Researcher: The target is TsaE, a tRNA threonylcarbamoyladenosine biosynthesis protein from Desulfobacterales, and the binder is a nanobody.

Target sequence: MNAGSSNRPGAFEREFLTRSANQTMALGYALGSALKRPLALFLFGDLGSGKTAFVQGLAPGLGVPGTVAVTSPTYTLVNEYPGRLPLFHVDLYRLPSPADPDEIGLLEIFEENGIVAVEWAERLHAGDLPTCRLDLFFTVTGDSTRSIRIIAYGLDLPDLLKDIDV

Starting design: QVQLQESGGGLVQAGGSLRLSCAAAGRTSDINIVGWFRQAPGKEREFVGTMDWRTDFTYYADSVKGRFIISRDNAKNTVYLQMNSLKPEDTAVYYCAANKRFFTSESKVDYWGQGTQVTVSS

Predicted complex (target, then binder):
């Protein structure tokens, strides 16, 4: 499955262009502030493409205190942050491809009542992704510029994505 | 509704510091985000930074990040903009702004202050 394919019937997508890591963080904050229900977000993209900066904005958008440091859990696999909706920050970088989500406890995390942000989602089979979700594709377009393409799968999610204005 | 009043503007030498205040009154439950914009002569109003009253999260424009600090009084009705290492290009009218939702665009702002002049001399 091409992780970049977005033209399935019924899917909605929107592209955001950012000119700095700071602006990528602002996008994360705007999305986090808009999320009202548990959801999984799958982040695709190379090292340095903005995934962690996005999550650093997502966390306070979900109500994680601004004083809490949010870092990629490359070695811990999963970091949990309390918020209005709890955030489970997952980093699959160190796992073999394909990663078995049951073996690493990811299926249990998807069932939690919170937001799951999965970095290096390329490690997962497409069939292991929840039907209702956001897929985020981070592309480096220049020295400080990025493209973040967000694809919404689910009835309520296109309206959520249409209302983001950063 | 919500009234915003800035104070603390004035003249300061380059390299100096200045602290602006924004006092909020009225139905402050109608806002979650308080922040600052500025407008230099002949230029568009530009975003400076925000604070989320619920989490104390701060977000700054790239041009001021590291030099400006937004903070809040414990009483929750006053927000400060501490401006350090000021440059002549920071000369502008500074406006307090507030909204229920996060913003970086002036078009999303529901409540504006009247503005306070900051002049940075070389």
């Amino acid at each position: 499955m091409n992780a970049g394919s977005s033209n399935r019937p019924g899917a909605f997508e929107r592209e955001f262009l950012t000119r700095s890591a700071n602006q990528t963080m602002a996008l994360g904050y705007a999305l986090g502030s808009a999320l009202k229900r548990p959801l999984a977000l799958f982040l695709f993209g190379d090292l340095g493409s903005g995934k962690t900066a996005f999550v650093q904005g997502l966390a306070p958008g979900l109500g994680v205190p601004g004083t809490v440091a949010v870092t990629s859990p490359t070695y811990t696999l999963v970091n949990e942050y309390p918020g209005r909706l709890p955030l489970f920050h997952v980093d699959l970088y160190r796992l073999p491809s394909p990663a078995d989500p049951d073996e690493i406890g990811l299926l249990e995390i998807f069932e939690e009542n919170g937001i799951v942000a999965v970095e290096w989602a390329e490690r997962l089979h497409a069939g292991d992704l929840p039907t209702c979700r956001l897929d985020l594709f981070f592309t480096v377009t220049g020295d400080s510029t990025r493209s973040i393409r967000i694809i919404a799968y689910g009835l309520d999610l296109p309206d959520l994505l249409k209302d983001i204005d950063v | 509704q919500v009234q915003l009043q800035e104070s603390g503007g004035g003249l300061v030498q380059a390299g100096g510091s200045l602290r602006l205040s924004c006092a909020a009154a009225g139905r402050t439950s109608d806002i979650n985000i308080v922040g600052w914009f500025r407008q230099a002569p002949g230029k568009e109003r530009e975003f400076v930074g925000t604070m989320d009253w619920r989490t104390d999260f701060t977000y700054y424009a790239d041009s001021v990040k590291g030099r400006f600090i937004i903070s809040r009084d414990n009483a929750k009705n006053t927000v400060y903009l501490q401006m350090n290492s000021l440059k002549p290009e920071d000369t502008a009218v500074y406006y307090c702004a507030a909204n229920k939702r996060f913003f970086t665009s002036e078009s999303k702002v529901d409540y504006w202050g009247q503005g306070t002049q900051v002049t940075v001399s070389s």

How does the binder sit?

Modeller: The structures are computed, so every effect on binding is a prediction rather than a measurement. Numbering runs sequentially along each chain, without an antibody scheme.

The binder's CDR2 lies along a target helix: D52 hydrogen-bonds to Y29, F57 packs against Y29 and nearby P60, and Y59 covers N22, M25 and A26. Binder T55 meets target G63 and G66, while framework residues Y60, D62 and K65 hydrogen-bond to target N22. From CDR3, F102 rests on target A26, Y29 and A30, and K108 touches target D165.

Researcher: What does Y59S do to affinity for the target?

Modeller: It reduces predicted affinity. The CDR2 tyrosine hydrogen-bonds to the backbone of target N22 and lies across the helix. With serine there is no reliable pose to inspect, but it is probably too short for either job, despite having a hydroxyl.

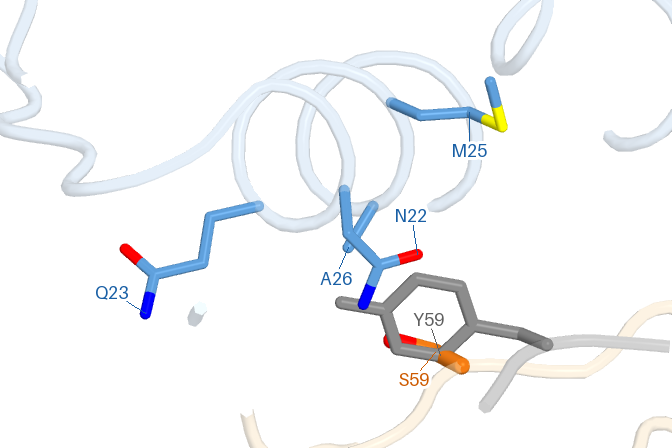
Y59S beside target N22, Q23, M25 and A26, with the old side chain gray, the new one orange and target residues blue. In every panel, a dashed line is a polar contact in that particular model; the text follows the consensus of the predictions, so the two can differ.

Researcher: Does F102I give better affinity than the running best, still the starting design?

Modeller: No, far poorer predicted affinity. The CDR3 phenylalanine covers target A26, Y29 and A30, whereas the isoleucine variant has no dependable placement. Those small alanines plausibly leave a flat patch that a ring fills better than a branched chain.

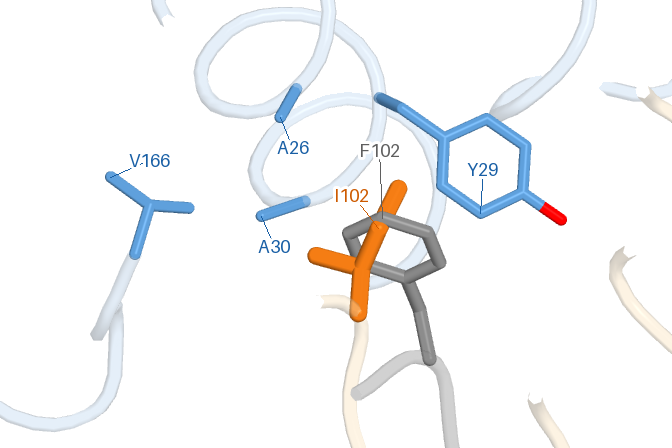
F102I with target A26, Y29, A30 and V166.

Researcher: How does S105A+K108Y alter the way the binder recognises the target?

Modeller: Predicted recognition improves, and this variant becomes the running best. In CDR3, S105 has no stable contact, while alanine grazes target D165. Tyrosine at 108 packs against D165, as lysine does. Binder R101 gains packing and a salt bridge with target D163, and binder T55 trades target G63 and G66 for a hydrogen bond to Y29. This comparison cannot apportion credit between the substitutions.

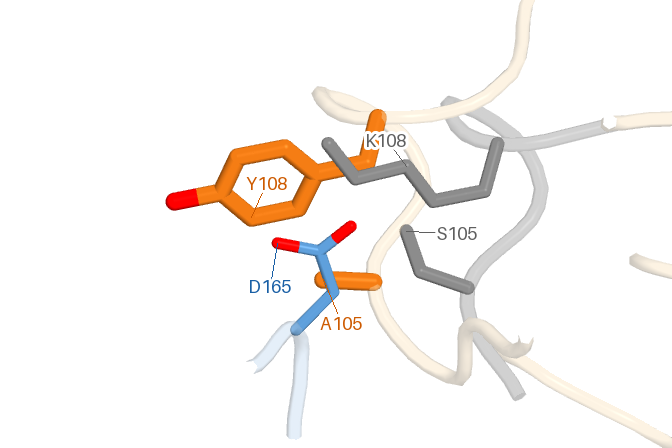
K108Y and S105A with target D165.

Researcher: What does Y108K do to affinity, with A105 kept?

Modeller: It reduces modelled affinity. Lysine still touches target D165, but binder R101 lets go of target D163, and binder T55 swings from target Y29 back to G63. This isolates a benefit of tyrosine over lysine, and suggests that a positive charge near an aspartate is not automatically useful.

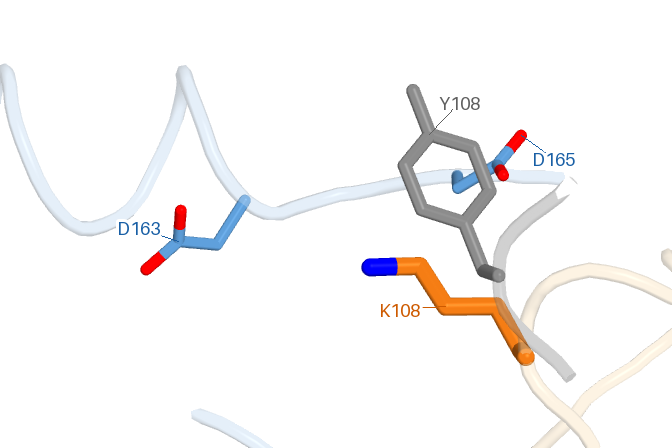
Y108K with target D163 and D165.

Researcher: Does F57Y bind better than the running best?

Modeller: No, it is predicted to bind less well. Either CDR2 ring packs against target Y29 and P60, but with tyrosine, binder R101 loses a salt bridge to target D165. The added hydroxyl may be costly to bury, though the local contacts do not explain that distant loss.

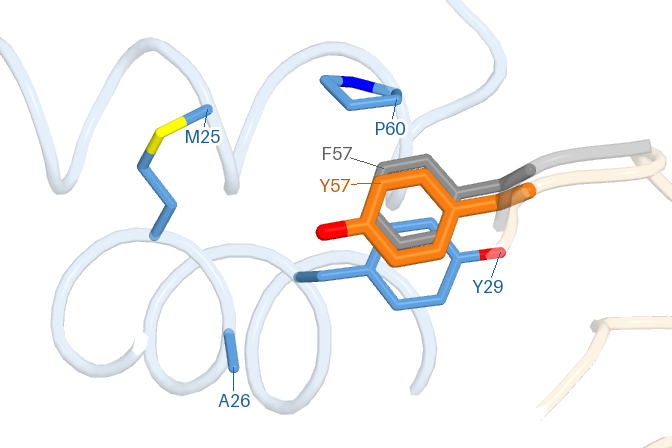
F57Y with target M25, A26, Y29 and P60.

Researcher: How does T104W alter recognition?

Modeller: Recognition worsens sharply in the prediction. This CDR3 threonine forms a backbone-to-backbone hydrogen bond with target D165, and the tryptophan variant finds no convincing pose. Backbone pairing needs a close approach, which so bulky a side chain could obstruct.

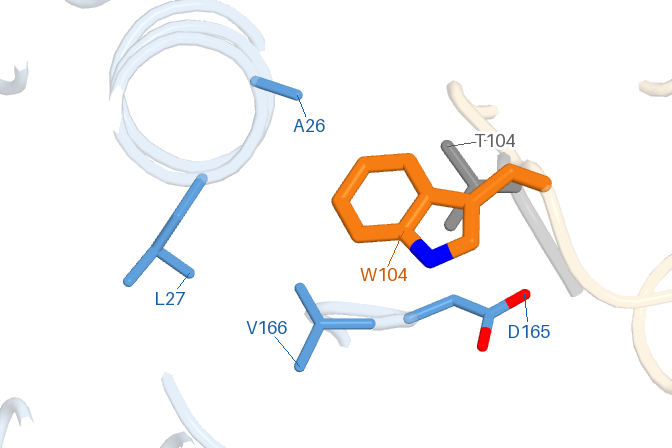
T104W with target A26, L27, D165 and V166.

Researcher: What does T55V do to affinity?

Modeller: It greatly reduces expected affinity. In the running best, this CDR2 threonine hydrogen-bonds to target Y29; with valine, the binder's placement is uncertain. Valine is nearly the same shape but has a methyl for the hydroxyl, so a small polar group seems to matter here.

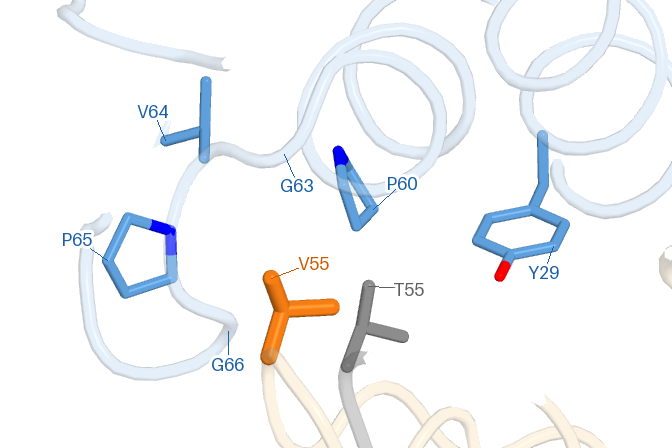
T55V with target Y29, P60, G63, V64, P65 and G66.

Researcher: Does Y108A give better affinity than the running best?

Modeller: Yes, far better predicted affinity, so it is carried forward alongside A105. Alanine still packs against target D165, and binder A105 now pairs its backbone with that residue's. Binder Y59 also recovers its bond to the target N22 backbone, although binder R101 loses its salt bridge to target D163. Removing bulk probably lets CDR3 settle closer to the target's tail.

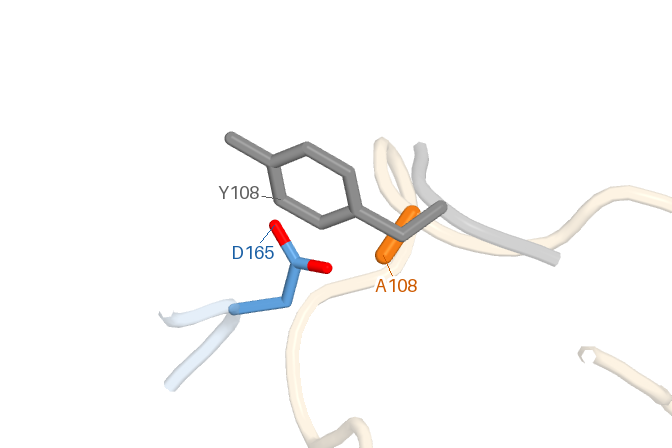
Y108A with target D165.

Researcher: How does I31L alter recognition?

Modeller: Computed recognition worsens. Neither residue at this CDR1 position has a lasting target contact, yet the backbone bond between binder A105 and target D165 disappears. The effect looks indirect, perhaps through the way the binder's loops support each other.

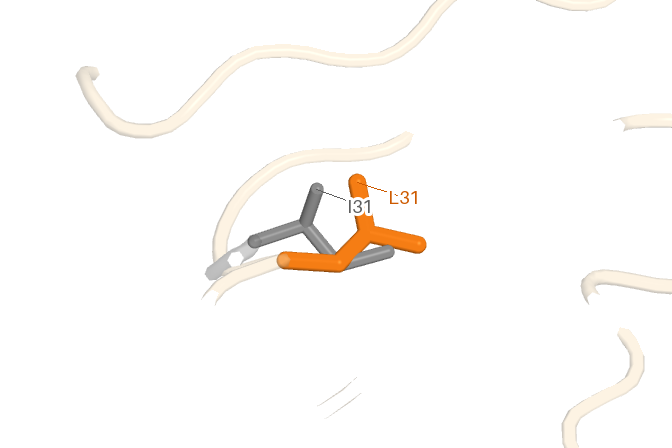
I31L, with no target residue close enough to be drawn.

Researcher: What does F103N do to affinity?

Modeller: It reduces predicted affinity. The CDR3 phenylalanine only brushes target D165, while asparagine packs against it. However, binder R101 loses its salt bridge to D165, binder T104 loses its backbone bond there, and binder F102 leaves target V166. The ring may help hold the loop in shape for its neighbours.

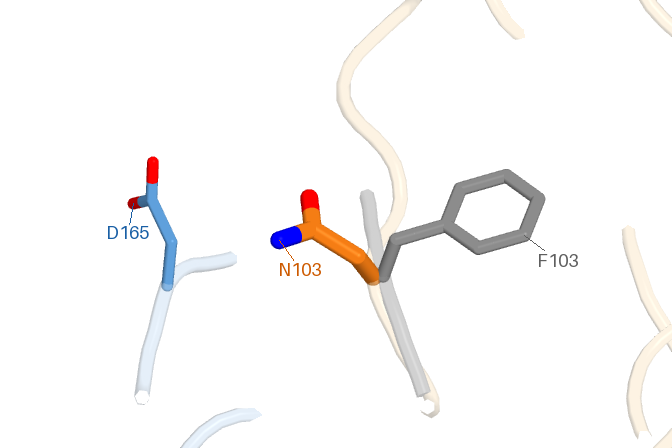
F103N with target D165.

Researcher: Does A108R bind better than the running best?

Modeller: No, its modelled affinity is far poorer. Arginine keeps the packing on target D165 and adds a hydrogen bond to the D163 backbone. But binder R101 stops packing on D163, binder Y59 loses its bond to the target N22 backbone, and binder T55 moves from target Y29 to G63 and G66. That shift echoes lysine's, suggesting that long, positive side chains here displace the binder.

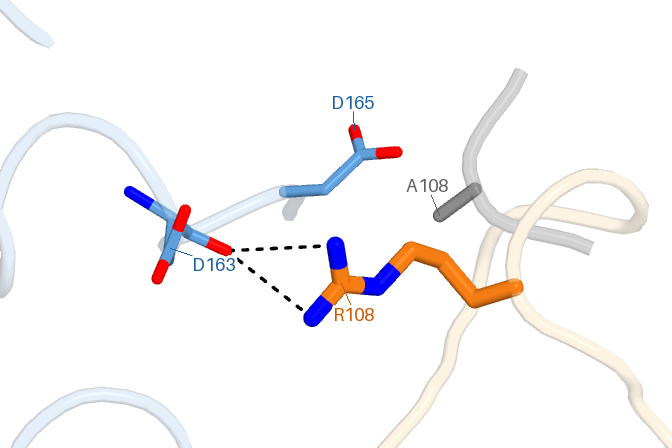
A108R with target D163 and D165.

Researcher: How does Y59E alter recognition?

Modeller: Predicted recognition becomes much worse. Tyrosine bonds to the target N22 backbone and packs against N22 and A26, whereas glutamate yields no trustworthy pose. Like serine, it lacks a ring to cover the helix, and its charge may be hard to bury.

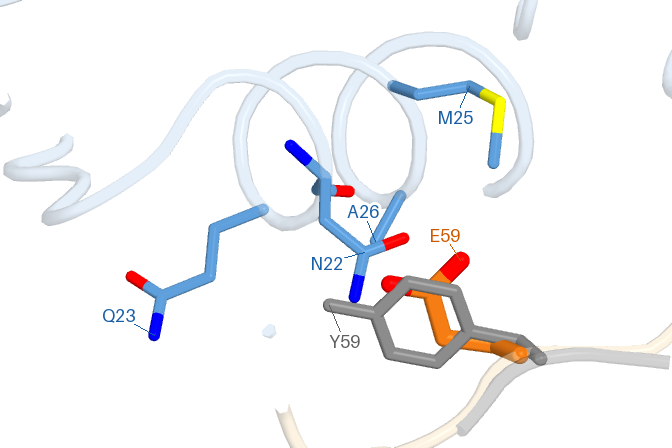
Y59E laid onto the earlier design's pose, with target N22, Q23, M25 and A26.

Researcher: What does F103K do to affinity?

Modeller: It reduces computed affinity by a large margin. Where phenylalanine skims target D165, lysine packs against it, and both K103 and binder R101 form salt bridges with target D163. Yet binder R101 loses its bridge to D165, binder F102 loses target V166, and binder Y59 loses its bond to the target N22 backbone. As with asparagine, the new contacts apparently cannot replace the ring's support of the loop.

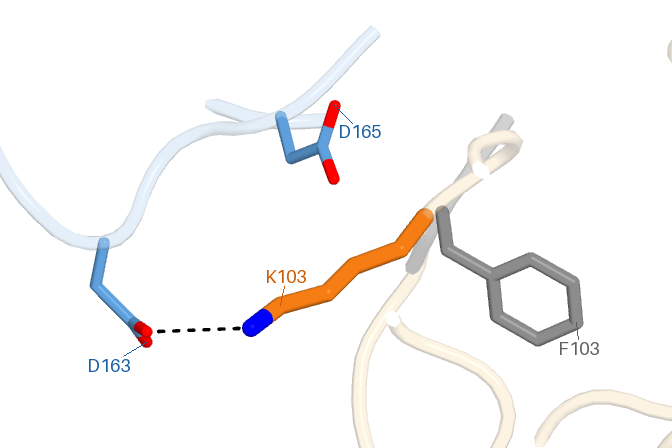
F103K with target D163 and D165.

Researcher: Does R54K give better affinity than the running best?

Modeller: No, far poorer expected affinity. The CDR2 arginine just reaches target S33, while lysine has no persistent contact, and the backbone bond from binder A105 to target D165 goes. The charge is unchanged, and these contacts do not really explain so large a drop.

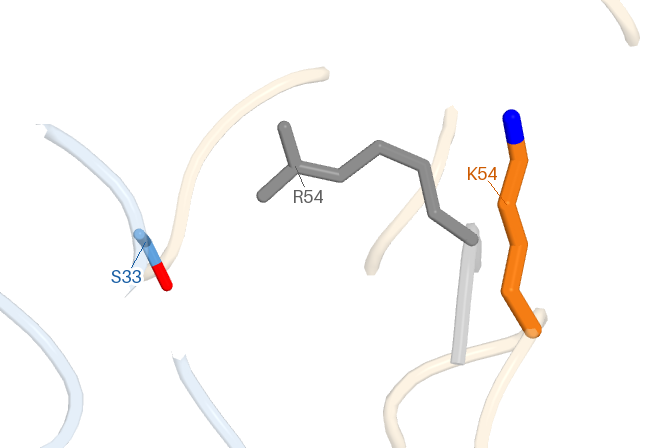
R54K with target S33.

Researcher: How does T55Y+T104S alter recognition?

Modeller: Modelled recognition worsens greatly. Binder T55 bonds to target Y29 and binder T104 to the target D165 backbone, but the variant has no credible pose. Tyrosine could crowd CDR2, or serine could loosen CDR3; neither can be blamed alone.

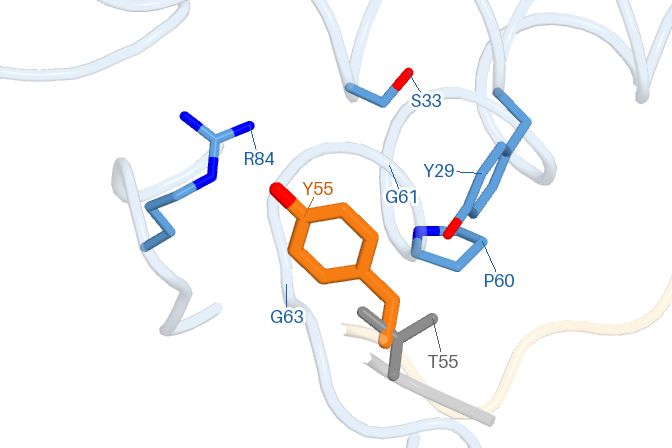
T55Y laid onto the earlier design's pose, with target Y29, S33, P60, G61, G63 and R84.

Researcher: What does I33Y do to affinity?

Modeller: It raises predicted affinity, making this the running best. The CDR1 isoleucine has no steady target contact, while tyrosine both packs against target Y29 and hydrogen-bonds to it. Binder D52 loses its packing on Y29 and binder T55 its hydrogen bond, while binder D62 gains packing on target N22. The new tyrosine seems to take over those roles at Y29, offering a ring and a hydroxyl together.

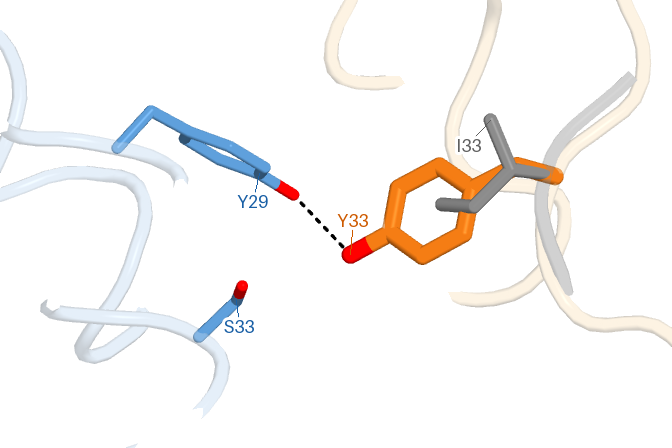
Binder I33Y with target Y29 and S33.

Researcher: Which design comes out best overall?

Modeller: The one carrying I33Y+S105A+K108A. It is predicted to bind far better than the starting design, and its modelled interface is confident.

Final design: QVQLQESGGGLVQAGGSLRLSCAAAGRTSDINYVGWFRQAPGKEREFVGTMDWRTDFTYYADSVKGRFIISRDNAKNTVYLQMNSLKPEDTAVYYCAANKRFFTAESAVDYWGQGTQVTVSS

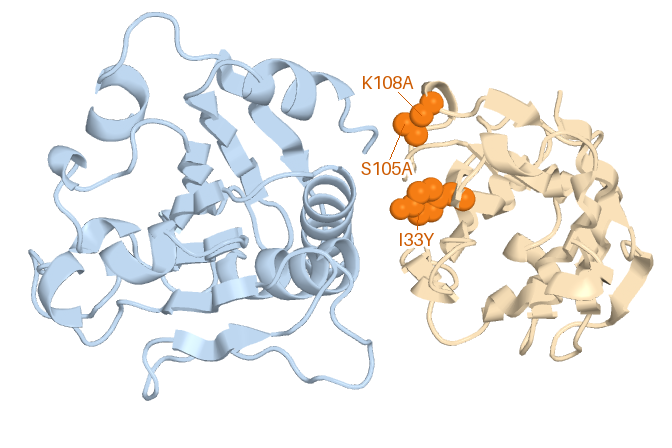
The whole final complex, with the target pale blue, the binder pale orange and side chains that differ from the start as orange spheres.

Researcher: What does this target want from a binder?

Modeller: The predictions favor aromatic cover for its helix. Binder Y33, F57 and F102 surround target Y29, with hydrogen bonds from binder Y33 and D52. Binder Y59 spans target N22 and A26, and framework Y60, D62 and K65 add hydrogen bonds to N22, though D52 and these framework positions are untested.

At the target's acidic tail, they favor a close-fitting CDR3: R101 forming a salt bridge with target D165, T104 and A105 pairing with its backbone, and a small, uncharged residue at 108. They also favor keeping binder I31, R54, T55 and F103, despite their limited direct contact.

They disfavor losing the rings at binder positions 59, 102 or 103, adding a hydroxyl at 57, or putting tryptophan at 104. They also disfavor lysine at 103 and lysine or arginine at 108: a positive charge aimed at the target's aspartates can gain a contact while costing others across the interface.